Side-chain replacements in a minibinder for a colicin immunity protein

The target is a colicin immunity protein from Pseudomonadota, or possibly one domain of it. Its binding site consists mainly of strands and loops, mixing charged side chains with aromatic and aliphatic patches.

Target sequence: MEIKQKNNLVDRSLVYGNENDFYDLGGSIIMKLTPQAAMSVCKSAAKRGVLIWRIEGGIKHLPSTEFPCGAFEARLDCIWDGPNPPMSMQEAAIVNRQAYDFIKEESLNHNAFIITATEVNKNYNRS

The starting binder, 94 residues long: MTPEEIAKKGGPDGLEILKLLIELVKSDDVKEQKRIIKKIIEIIKKNPEQYKVADMIAQAIEYRAFEAGDLELLRLLIRLFDALRYKVLKMLNQ

This is the structural model for those sequences.
């Protein structure tokens, strides 16, 4: 998967329900996902060469009198941080399962998740 | 427009909001983040027109991070500023 910073096609007001939206649109950092879609993203990430690097949870409020167009309540206390790349795809699968488990547990109290993802081979060392 | 130019148009309150937004981004502690958000909310409560100024400043800071290619900063900015936007909208719609 290409993890790209060009996210103009992602609608930040929506919560996306399909893992293919994440991978096809470059959802890293900005796309809100349902718990089921977010878990699916994590489950398939390693075979795509993708490392789940951070999960951030929140509550999407539907349109109502209080929020006529809805609202997103970002929960500052619902955060999971993973290790930095590079790593093998086998190591990434273990990390990505931890991210999956975090979403599963936090979905009891949160209905939308933002995933930060990177390539397993990405080198953050400065030359 | 730069965050600084937008803040100037908001007068003293706009400049204070910019200062608080920078402090919010630099904070590592959730309690401190919530305290700073509360201070911003109190400014906007006294002058609701400052919400538009605050939102424009936040967007300009996000854009600066996006243009710089600083995706880690952009992620942090989006999370913190979305939390702020939610609390302000909740207050203004009560």
């Amino acid at each position: 998967m290409e993890i790209k910073q060009k996210n103009n096609l992602v609608d930040r007001s929506l919560v996306y329900g399909n893992e293919n939206d994440f991978y096809d649109l470059g959802g890293s950092i900005i796309m809100k996902l349902t718990p089921q879609a977010a878990m699916s993203v994590c489950k398939s990430a390693a075979k795509r060469g993708v490392l789940i690097w951070r999960i951030e949870g929140g509550i999407k409020h539907l349109p109502s009198t209080e929020f006529p167009c809805g609202a997103f309540e970002a929960r500052l206390d619902c955060i999971w941080d993973g290790p930095n790349p590079p790593m093998s795809m086998q190591e990434a699968a273990i990390v990505n399962r931890q991210a999956y488990d975090f979403i599963k547990e936090e979905s009891l109290n949160h209905n939308a998740f933002i995933i930060t993802a990177t390539e397993v081979n990405k080198n953050y060392n400065r030359s | 427009m730069t965050p600084e130019e937008i803040a100037k148009k908001g007068g003293p309150d706009g400049l204070e909001i910019l200062k608080l937004l920078i402090e919010l981004v630099k904070s590592d502690d959730v309690k401190e983040q919530k305290r700073i958000i509360k201070k911003i909310i109190e400014i906007i409560k006294k002058n609701p027109e400052q919400y538009k100024v605050a939102d424009m400043i936040a967007q300009a800071i996000e854009y600066r991070a996006f243009e710089a290619g600083d995706l880690e900063l952009l992620r942090l900015l989006i999370r913190l500023f979305d939390a702020l936007r939610y609390k302000v909208l909740k207050m203004l719609n009560q």

All structures and binding effects here come from computation, and none is measured. Each mutant is made from the best design so far, called the baseline, and compared with it. Replacements are always in the binder, whose fifth helix supplies most of the starting contacts.

Would a mutant with lysine in place of Arg79 and methionine in place of Tyr86 bind less well than the starting design?

Prediction: Yes, less well. Both positions lie on helix 5. Arg79 forms a salt bridge with target Glu56 and hydrogen bonds to the target backbone, while Tyr86 rests against target His61, Phe67 and Phe72 and hydrogen bonds to target Glu73. The mutant has no reliable placement, perhaps because lysine offers fewer hydrogen bonds and methionine lacks both ring and hydroxyl.

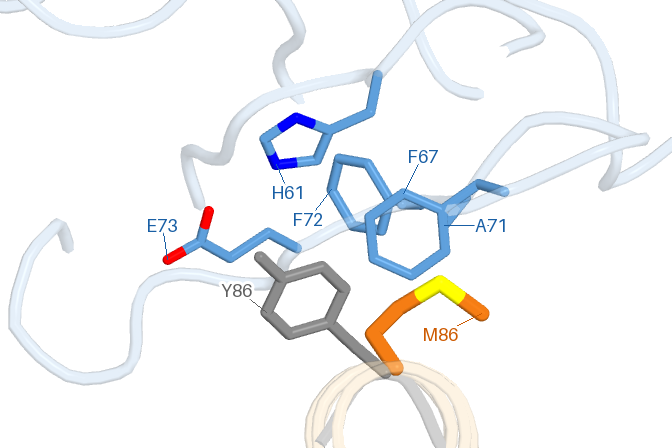
Methionine in place of Tyr86, overlaid on the baseline pose near target His61, Phe67, Phe72 and Glu73, with the old side chain gray, the new one orange and target residues blue. Dashes in these pictures mark polar contacts in a single prediction; a bond that most other predictions lack is treated as absent in the text.

Are leucine in place of Val30 and histidine in place of Arg75 likely to harm binding?

Prediction: Yes, likely harmful. Val30, on helix 3, touches target Leu76. The binder's Arg75, on helix 5, lies against target Ile29 and pairs with target Glu56. Histidine, shorter and mostly neutral, probably cannot keep that salt bridge, but the modelled complex is too uncertain to tell.

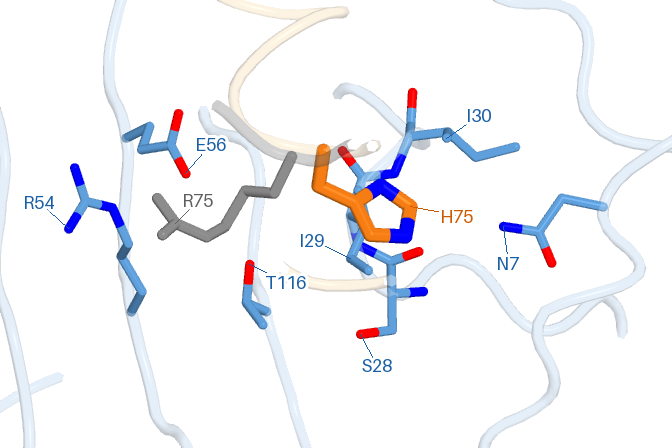
Histidine in place of Arg75, overlaid on the baseline pose near target Ile29, Arg54 and Glu56.

What happens to binding with asparagine in place of Tyr63 and arginine in place of Leu80?

Prediction: It improves, and this mutant becomes the baseline. Position 63, on helix 4, has no lasting target contact before or after, and position 80, on helix 5, only grazes target Leu76 either way. Elsewhere, binder Val30 gains contact with target Asp77, and binder Lys34 forms a salt bridge to it. The benefit may therefore be indirect, and neither replacement can be credited alone.

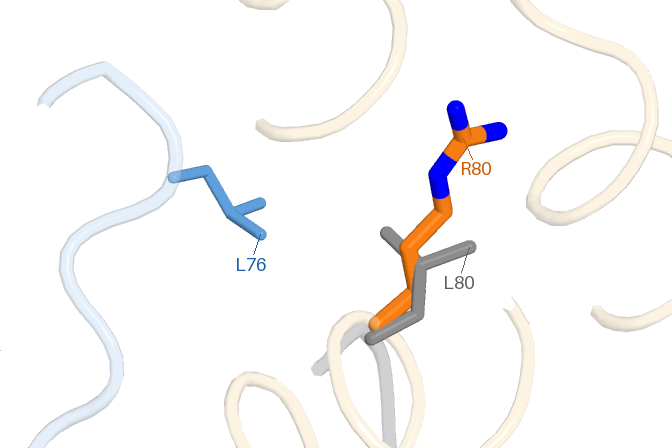
Arginine in place of Leu80, near target Leu76.

Would aspartate in place of Glu62 and phenylalanine in place of Asp82 be a step backward?

Prediction: Yes, binding worsens greatly. Glu62, on helix 4, has no consistent target contact in this baseline, but Asp82, on helix 5, forms a salt bridge with target Arg12. Phenylalanine cannot supply that negative charge, which may be why no convincing complex emerges.

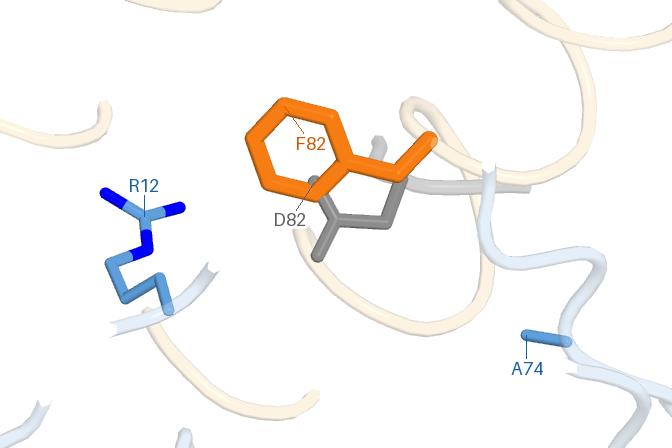
Phenylalanine in place of Asp82, with target Arg12 and Ala74.

What is the binding verdict on alanine in place of Gly69 and lysine in place of Arg79?

Prediction: Unfavorable, with much weaker binding. Gly69 sits in a loop without a regular target partner. Arg79 pairs with target Glu56 and hydrogen bonds to the backbone of target Gly57, Arg75 and Cys78. The mutant's placement is uncertain. Positive charge alone may be insufficient at position 79, although alanine could also strain the loop.

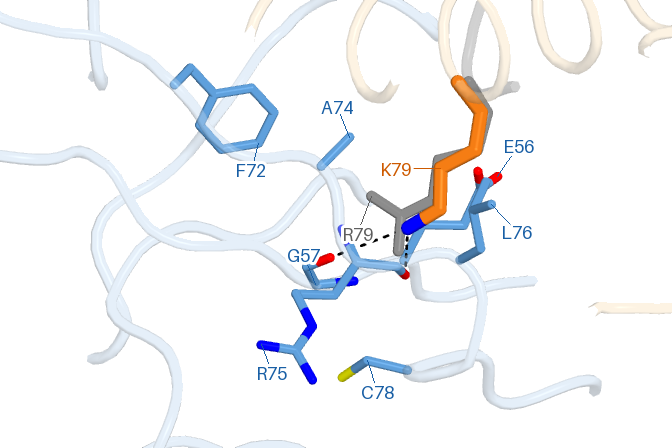
Lysine in place of Arg79, with target Glu56, Gly57, Arg75 and Cys78.

Does lysine in place of Phe66, together with asparagine in place of Ile78, improve, impair or maintain binding?

Prediction: It likely improves binding greatly, and both replacements join the baseline. Position 66, on helix 4, makes no sustained target contact with either side chain. On helix 5, Ile78 lies against target Arg12, whereas Asn78 meets target Ile30. Polar residues may suit these surroundings better than hydrophobic ones, but the contacts do not explain so large a gain.

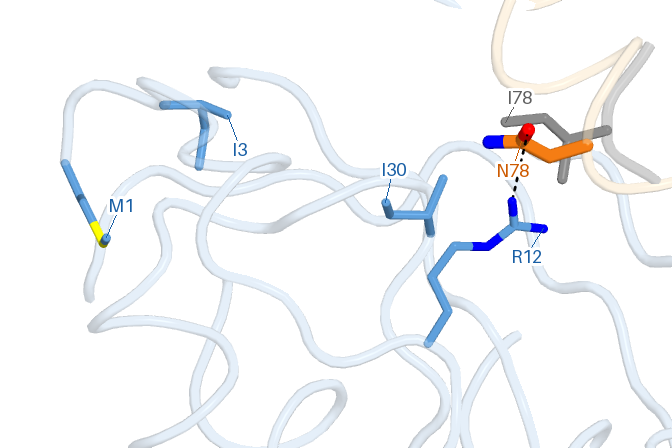
Asparagine in place of Ile78, with target Arg12 and Ile30.

Would a mutant with methionine in place of Ile37 and tryptophan in place of Asp82 bind less well than the baseline?

Prediction: Yes, far less well. Ile37, on helix 3, only brushes target Leu76, while Asp82 pairs with target Arg12. No dependable bound arrangement is found. As with phenylalanine, trading the acid for a bulky, uncharged ring is a plausible cause.

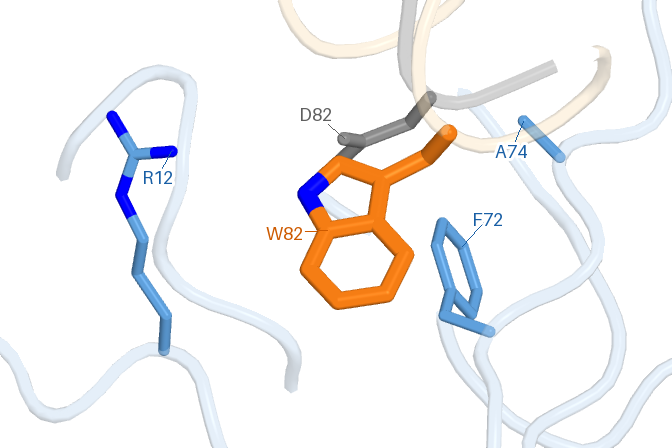
Tryptophan in place of Asp82, with target Arg12, Phe72 and Ala74.

Are serine in place of Ala83 and methionine in place of Leu89 likely to harm binding?

Prediction: Yes, likely very harmful. These helix 5 positions keep their respective contacts with target Leu76 and Phe67, and serine adds a hydrogen bond to the backbone of target Ala74. However, binder Tyr86 loses its packing against target Phe72 and its hydrogen bond to target Glu73, and binder Asn78 leaves target Ile30. The disturbance seems to outweigh the new bond.

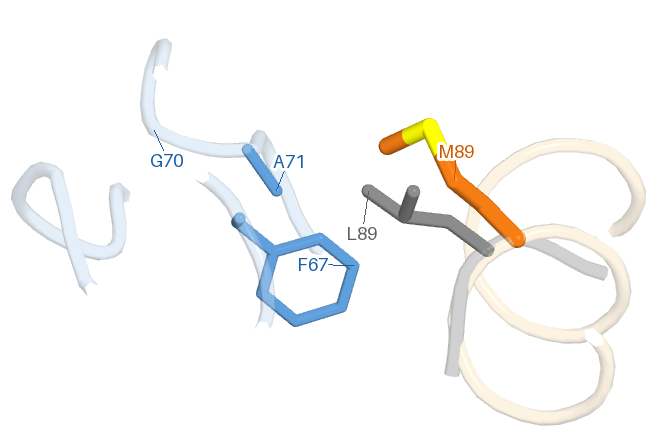
Methionine in place of Leu89, with target Phe67, Gly70 and Ala71.

What happens to binding with glycine in place of Leu71 and threonine in place of Arg75?

Prediction: It gets much weaker. Leu71, on helix 5, lightly touches target Gln5, Asn7 and Ile29, and glycine keeps only the last of these. Threonine retains the arginine's contact with target Ile29 but loses target Arg54 and the salt bridge to target Glu56. That loss probably matters, and glycine may also loosen the helix.

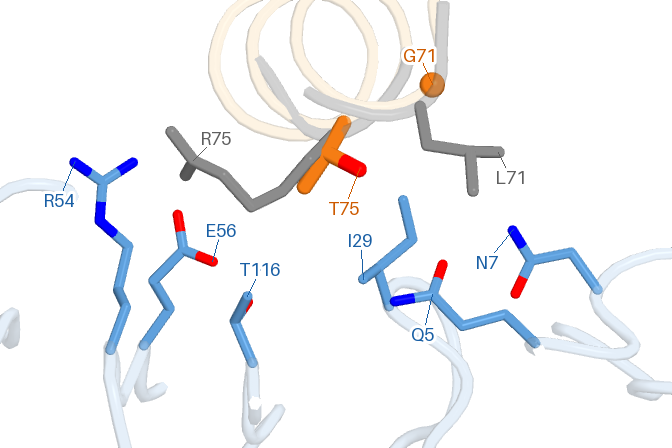
Threonine in place of Arg75 and glycine in place of Leu71, with target Gln5, Asn7, Ile29, Arg54 and Glu56.

Would isoleucine in place of Glu72 and valine in place of Arg79 be a step backward?

Prediction: Yes, binding worsens sharply. Position 72, on helix 5, still rests on target Trp53. Val79 touches target Glu56 and Leu76 and makes a backbone hydrogen bond with the former, but the arginine's hydrogen bond network is gone. Target Glu56 also loses its salt bridges to binder positions 75 and 79, probably leaving its charge poorly compensated.

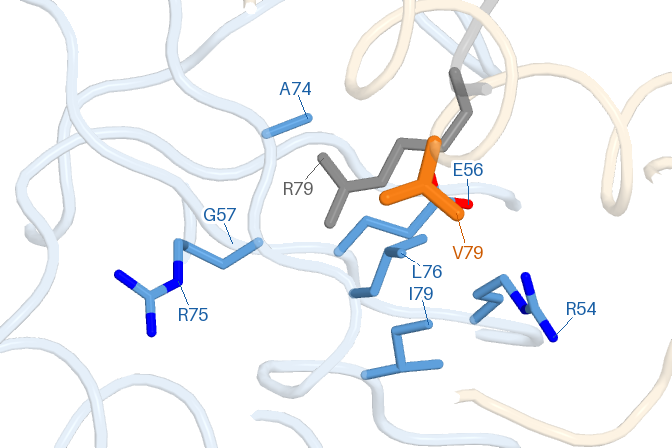
Valine in place of Arg79, with target Glu56, Gly57 and Leu76.

What is the binding verdict on leucine in place of Ile37 and glutamine in place of Tyr86?

Prediction: Unfavorable, with far weaker binding. Ile37 is marginal to the interface, whereas Tyr86 nestles among target His61, Phe67, Ala71, Phe72 and Glu73. The mutant cannot be placed with confidence. Glutamine can form hydrogen bonds but, like methionine, lacks the broad ring that this aromatic patch appears to prefer.

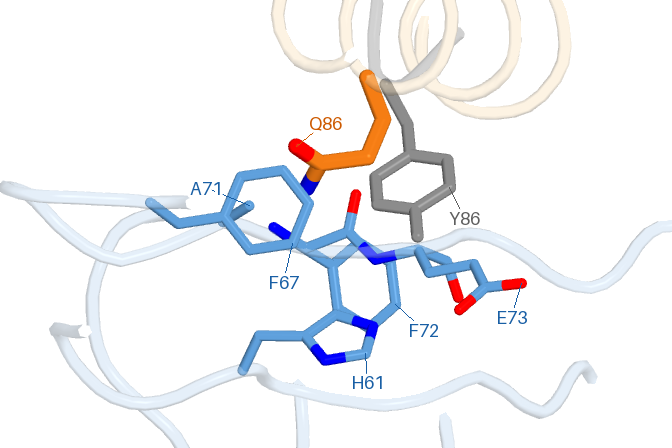
Glutamine in place of Tyr86, overlaid on the baseline pose near target His61, Phe67, Phe72 and Glu73.

Does tryptophan in place of Arg75, together with valine in place of Asn93, improve, impair or maintain binding?

Prediction: It likely impairs binding severely. Tryptophan cannot reproduce the arginine's salt bridge to target Glu56. Asn93, at the end of helix 5, hydrogen bonds to the backbone of target Glu66, which a valine side chain cannot do. Either loss could contribute, though the mutant's own contacts remain unresolved.

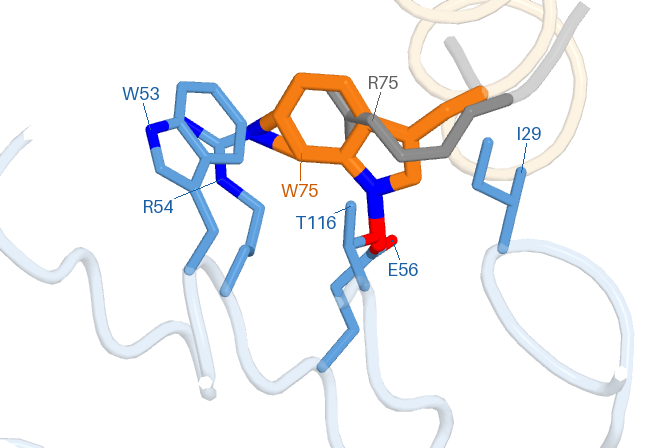
Tryptophan in place of Arg75, with target Ile29, Trp53, Arg54 and Glu56.

Would a mutant with tyrosine in place of Arg80 and isoleucine in place of Ala83 bind less well than the baseline?

Prediction: Yes, much less well. Position 80 loses its slight touch on target Leu76, while Ile83 reaches target Ala74 as well as Leu76. New contacts appear, including a salt bridge from binder Glu62 to target Arg12. Yet binder Val30 and Lys34 let go of target Asp77, and binder Arg79 loses its bond to target Gly57. Extra bulk may be disturbing the fit.

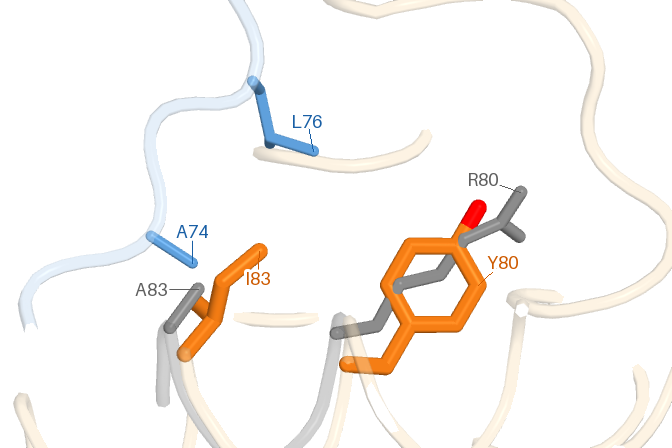
Isoleucine in place of Ala83 and tyrosine in place of Arg80, with target Ala74 and Leu76.

Are lysine in place of Glu72 and isoleucine in place of Leu89 likely to harm binding?

Prediction: Yes, likely by a large margin. Lys72 gives up the glutamate's contact with target Trp53, while Ile89 still meets target Phe67. Reversing a charge near the basic binder Arg75 and target Arg54 may be costly, and isoleucine suits helices less well than leucine, but this mutant cannot separate the effects.

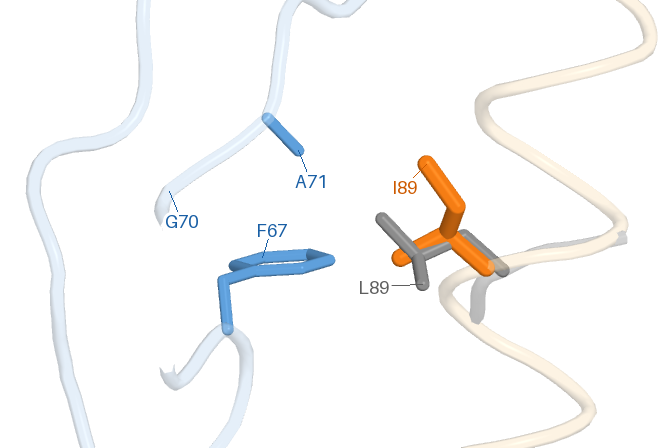
Isoleucine in place of Leu89, with target Phe67, Gly70 and Ala71.

What happens to binding with phenylalanine in place of both Arg79 and Ala83?

Prediction: It gets far weaker. Phe79 touches a broad patch including target Glu56, Phe72, Leu76 and Ile114, and Phe83 adds target Ala74 to its Leu76 contact. But the binder shifts, losing the arginine's hydrogen bonds and the salt bridges to target Glu56 and Asp77. More hydrophobic contact apparently cannot make up for those polar pairings.

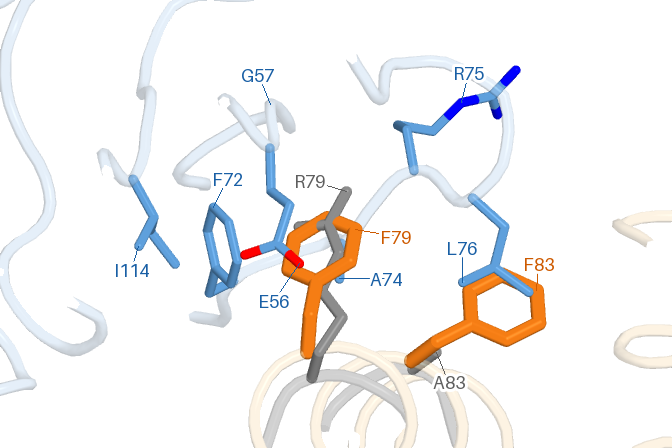
Phenylalanine in place of Arg79 and Ala83, with target Glu56, Phe72, Ala74, Leu76 and Ile114.

Would aspartate in place of Glu72 and lysine in place of Arg79 be a step backward?

Prediction: Yes, binding worsens greatly. Asp72 keeps target Trp53 and adds a hydrogen bond to target Tyr124. Lys79 preserves the bonds to the target backbone but not the salt bridge to target Glu56, and contacts with target Asp77 and Ile30 disappear elsewhere. Arginine's branched tip may be what lets one side chain reach both acid and backbone.

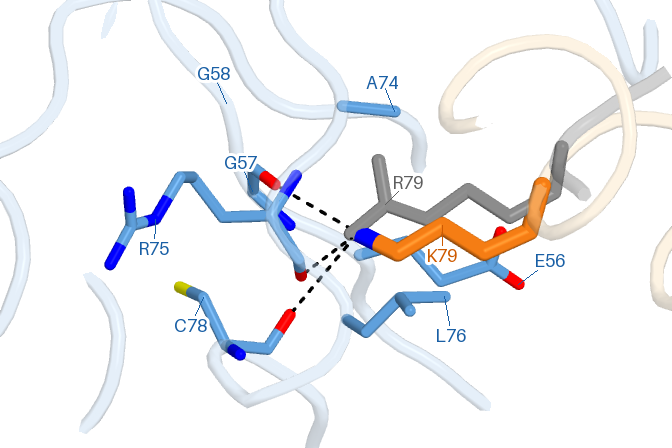
Lysine in place of Arg79, with target Glu56, Gly57, Arg75, Leu76 and Cys78.

What is the binding verdict on aspartate in place of Arg75 and lysine in place of Leu89?

Prediction: Unfavorable, with much weaker binding. No trustworthy complex is obtained. Judging from the baseline, aspartate would turn the salt bridge with target Glu56 into a repulsion, and lysine would put a charge where leucine lies against target Phe67.

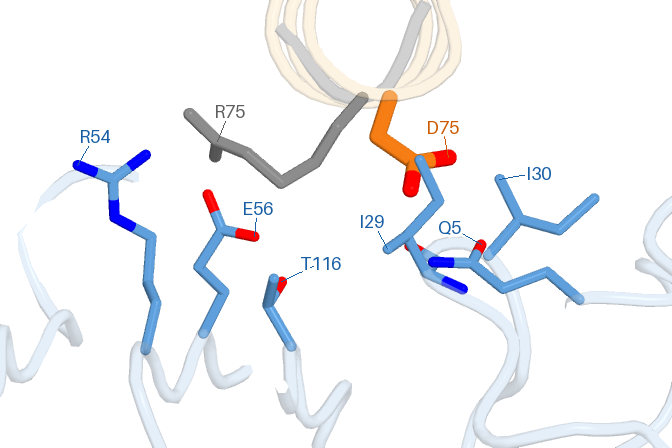
Aspartate in place of Arg75, overlaid on the baseline pose near target Ile29, Arg54 and Glu56.

Does isoleucine in place of Asn78, together with leucine in place of Arg80, improve, impair or maintain binding?

Prediction: It likely impairs binding greatly. Ile78 touches target Arg12 as well as Ile30, and Leu80 sits more firmly on target Leu76, but binder Val30 loses target Asp77 and binder Arg79 loses target Ala74. Both replacements restore starting residues while Asn63 and Lys66 remain in the binder, suggesting that Asn78, Arg80 or both contribute to the earlier gains.

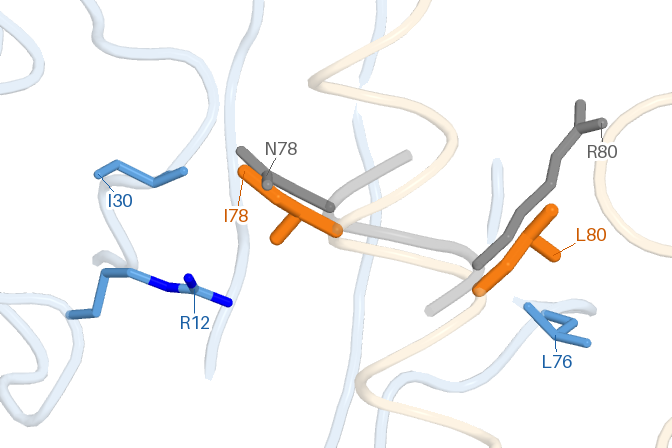
Isoleucine in place of Asn78 and leucine in place of Arg80, with target Arg12, Ile30 and Leu76.

The best design overall is the sixth mutant, carrying asparagine in place of Tyr63, lysine in place of Phe66, asparagine in place of Ile78 and arginine in place of Leu80. It is predicted to bind far better than the start, with a confidently modelled interface.

Final sequence: MTPEEIAKKGGPDGLEILKLLIELVKSDDVKEQKRIIKKIIEIIKKNPEQYKVADMIAQAIENRAKEAGDLELLRLLNRRFDALRYKVLKMLNQ

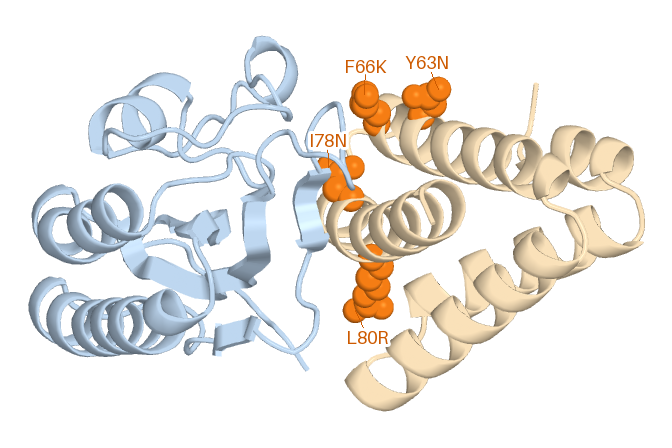
The whole final complex, with the target pale blue, the binder pale orange and side chains that differ from the start as orange spheres.

For this target, the predictions favor a helix with well-placed charges: arginines at binder positions 75 and 79 for target Glu56, the latter also bonding to the target backbone, and aspartate at 82 for target Arg12. They favor tyrosine at 86 in the target's aromatic patch, leucine at 89 against target Phe67, a small alanine at 83 beside target Leu76, and glutamate at 72 by target Trp53. Binder Val30 and Lys34 add support at target Asp77, as does binder Asn93 at target Glu66. Polar residues at binder positions 78 and 80 fare better than the original hydrophobic pair.

The predictions argue against removing those salt bridges, substituting even lysine for binder Arg79, dropping the ring at 86 or enlarging position 83, however much new contact results. Because every mutant carries a pair of replacements, each single-position preference remains an inference.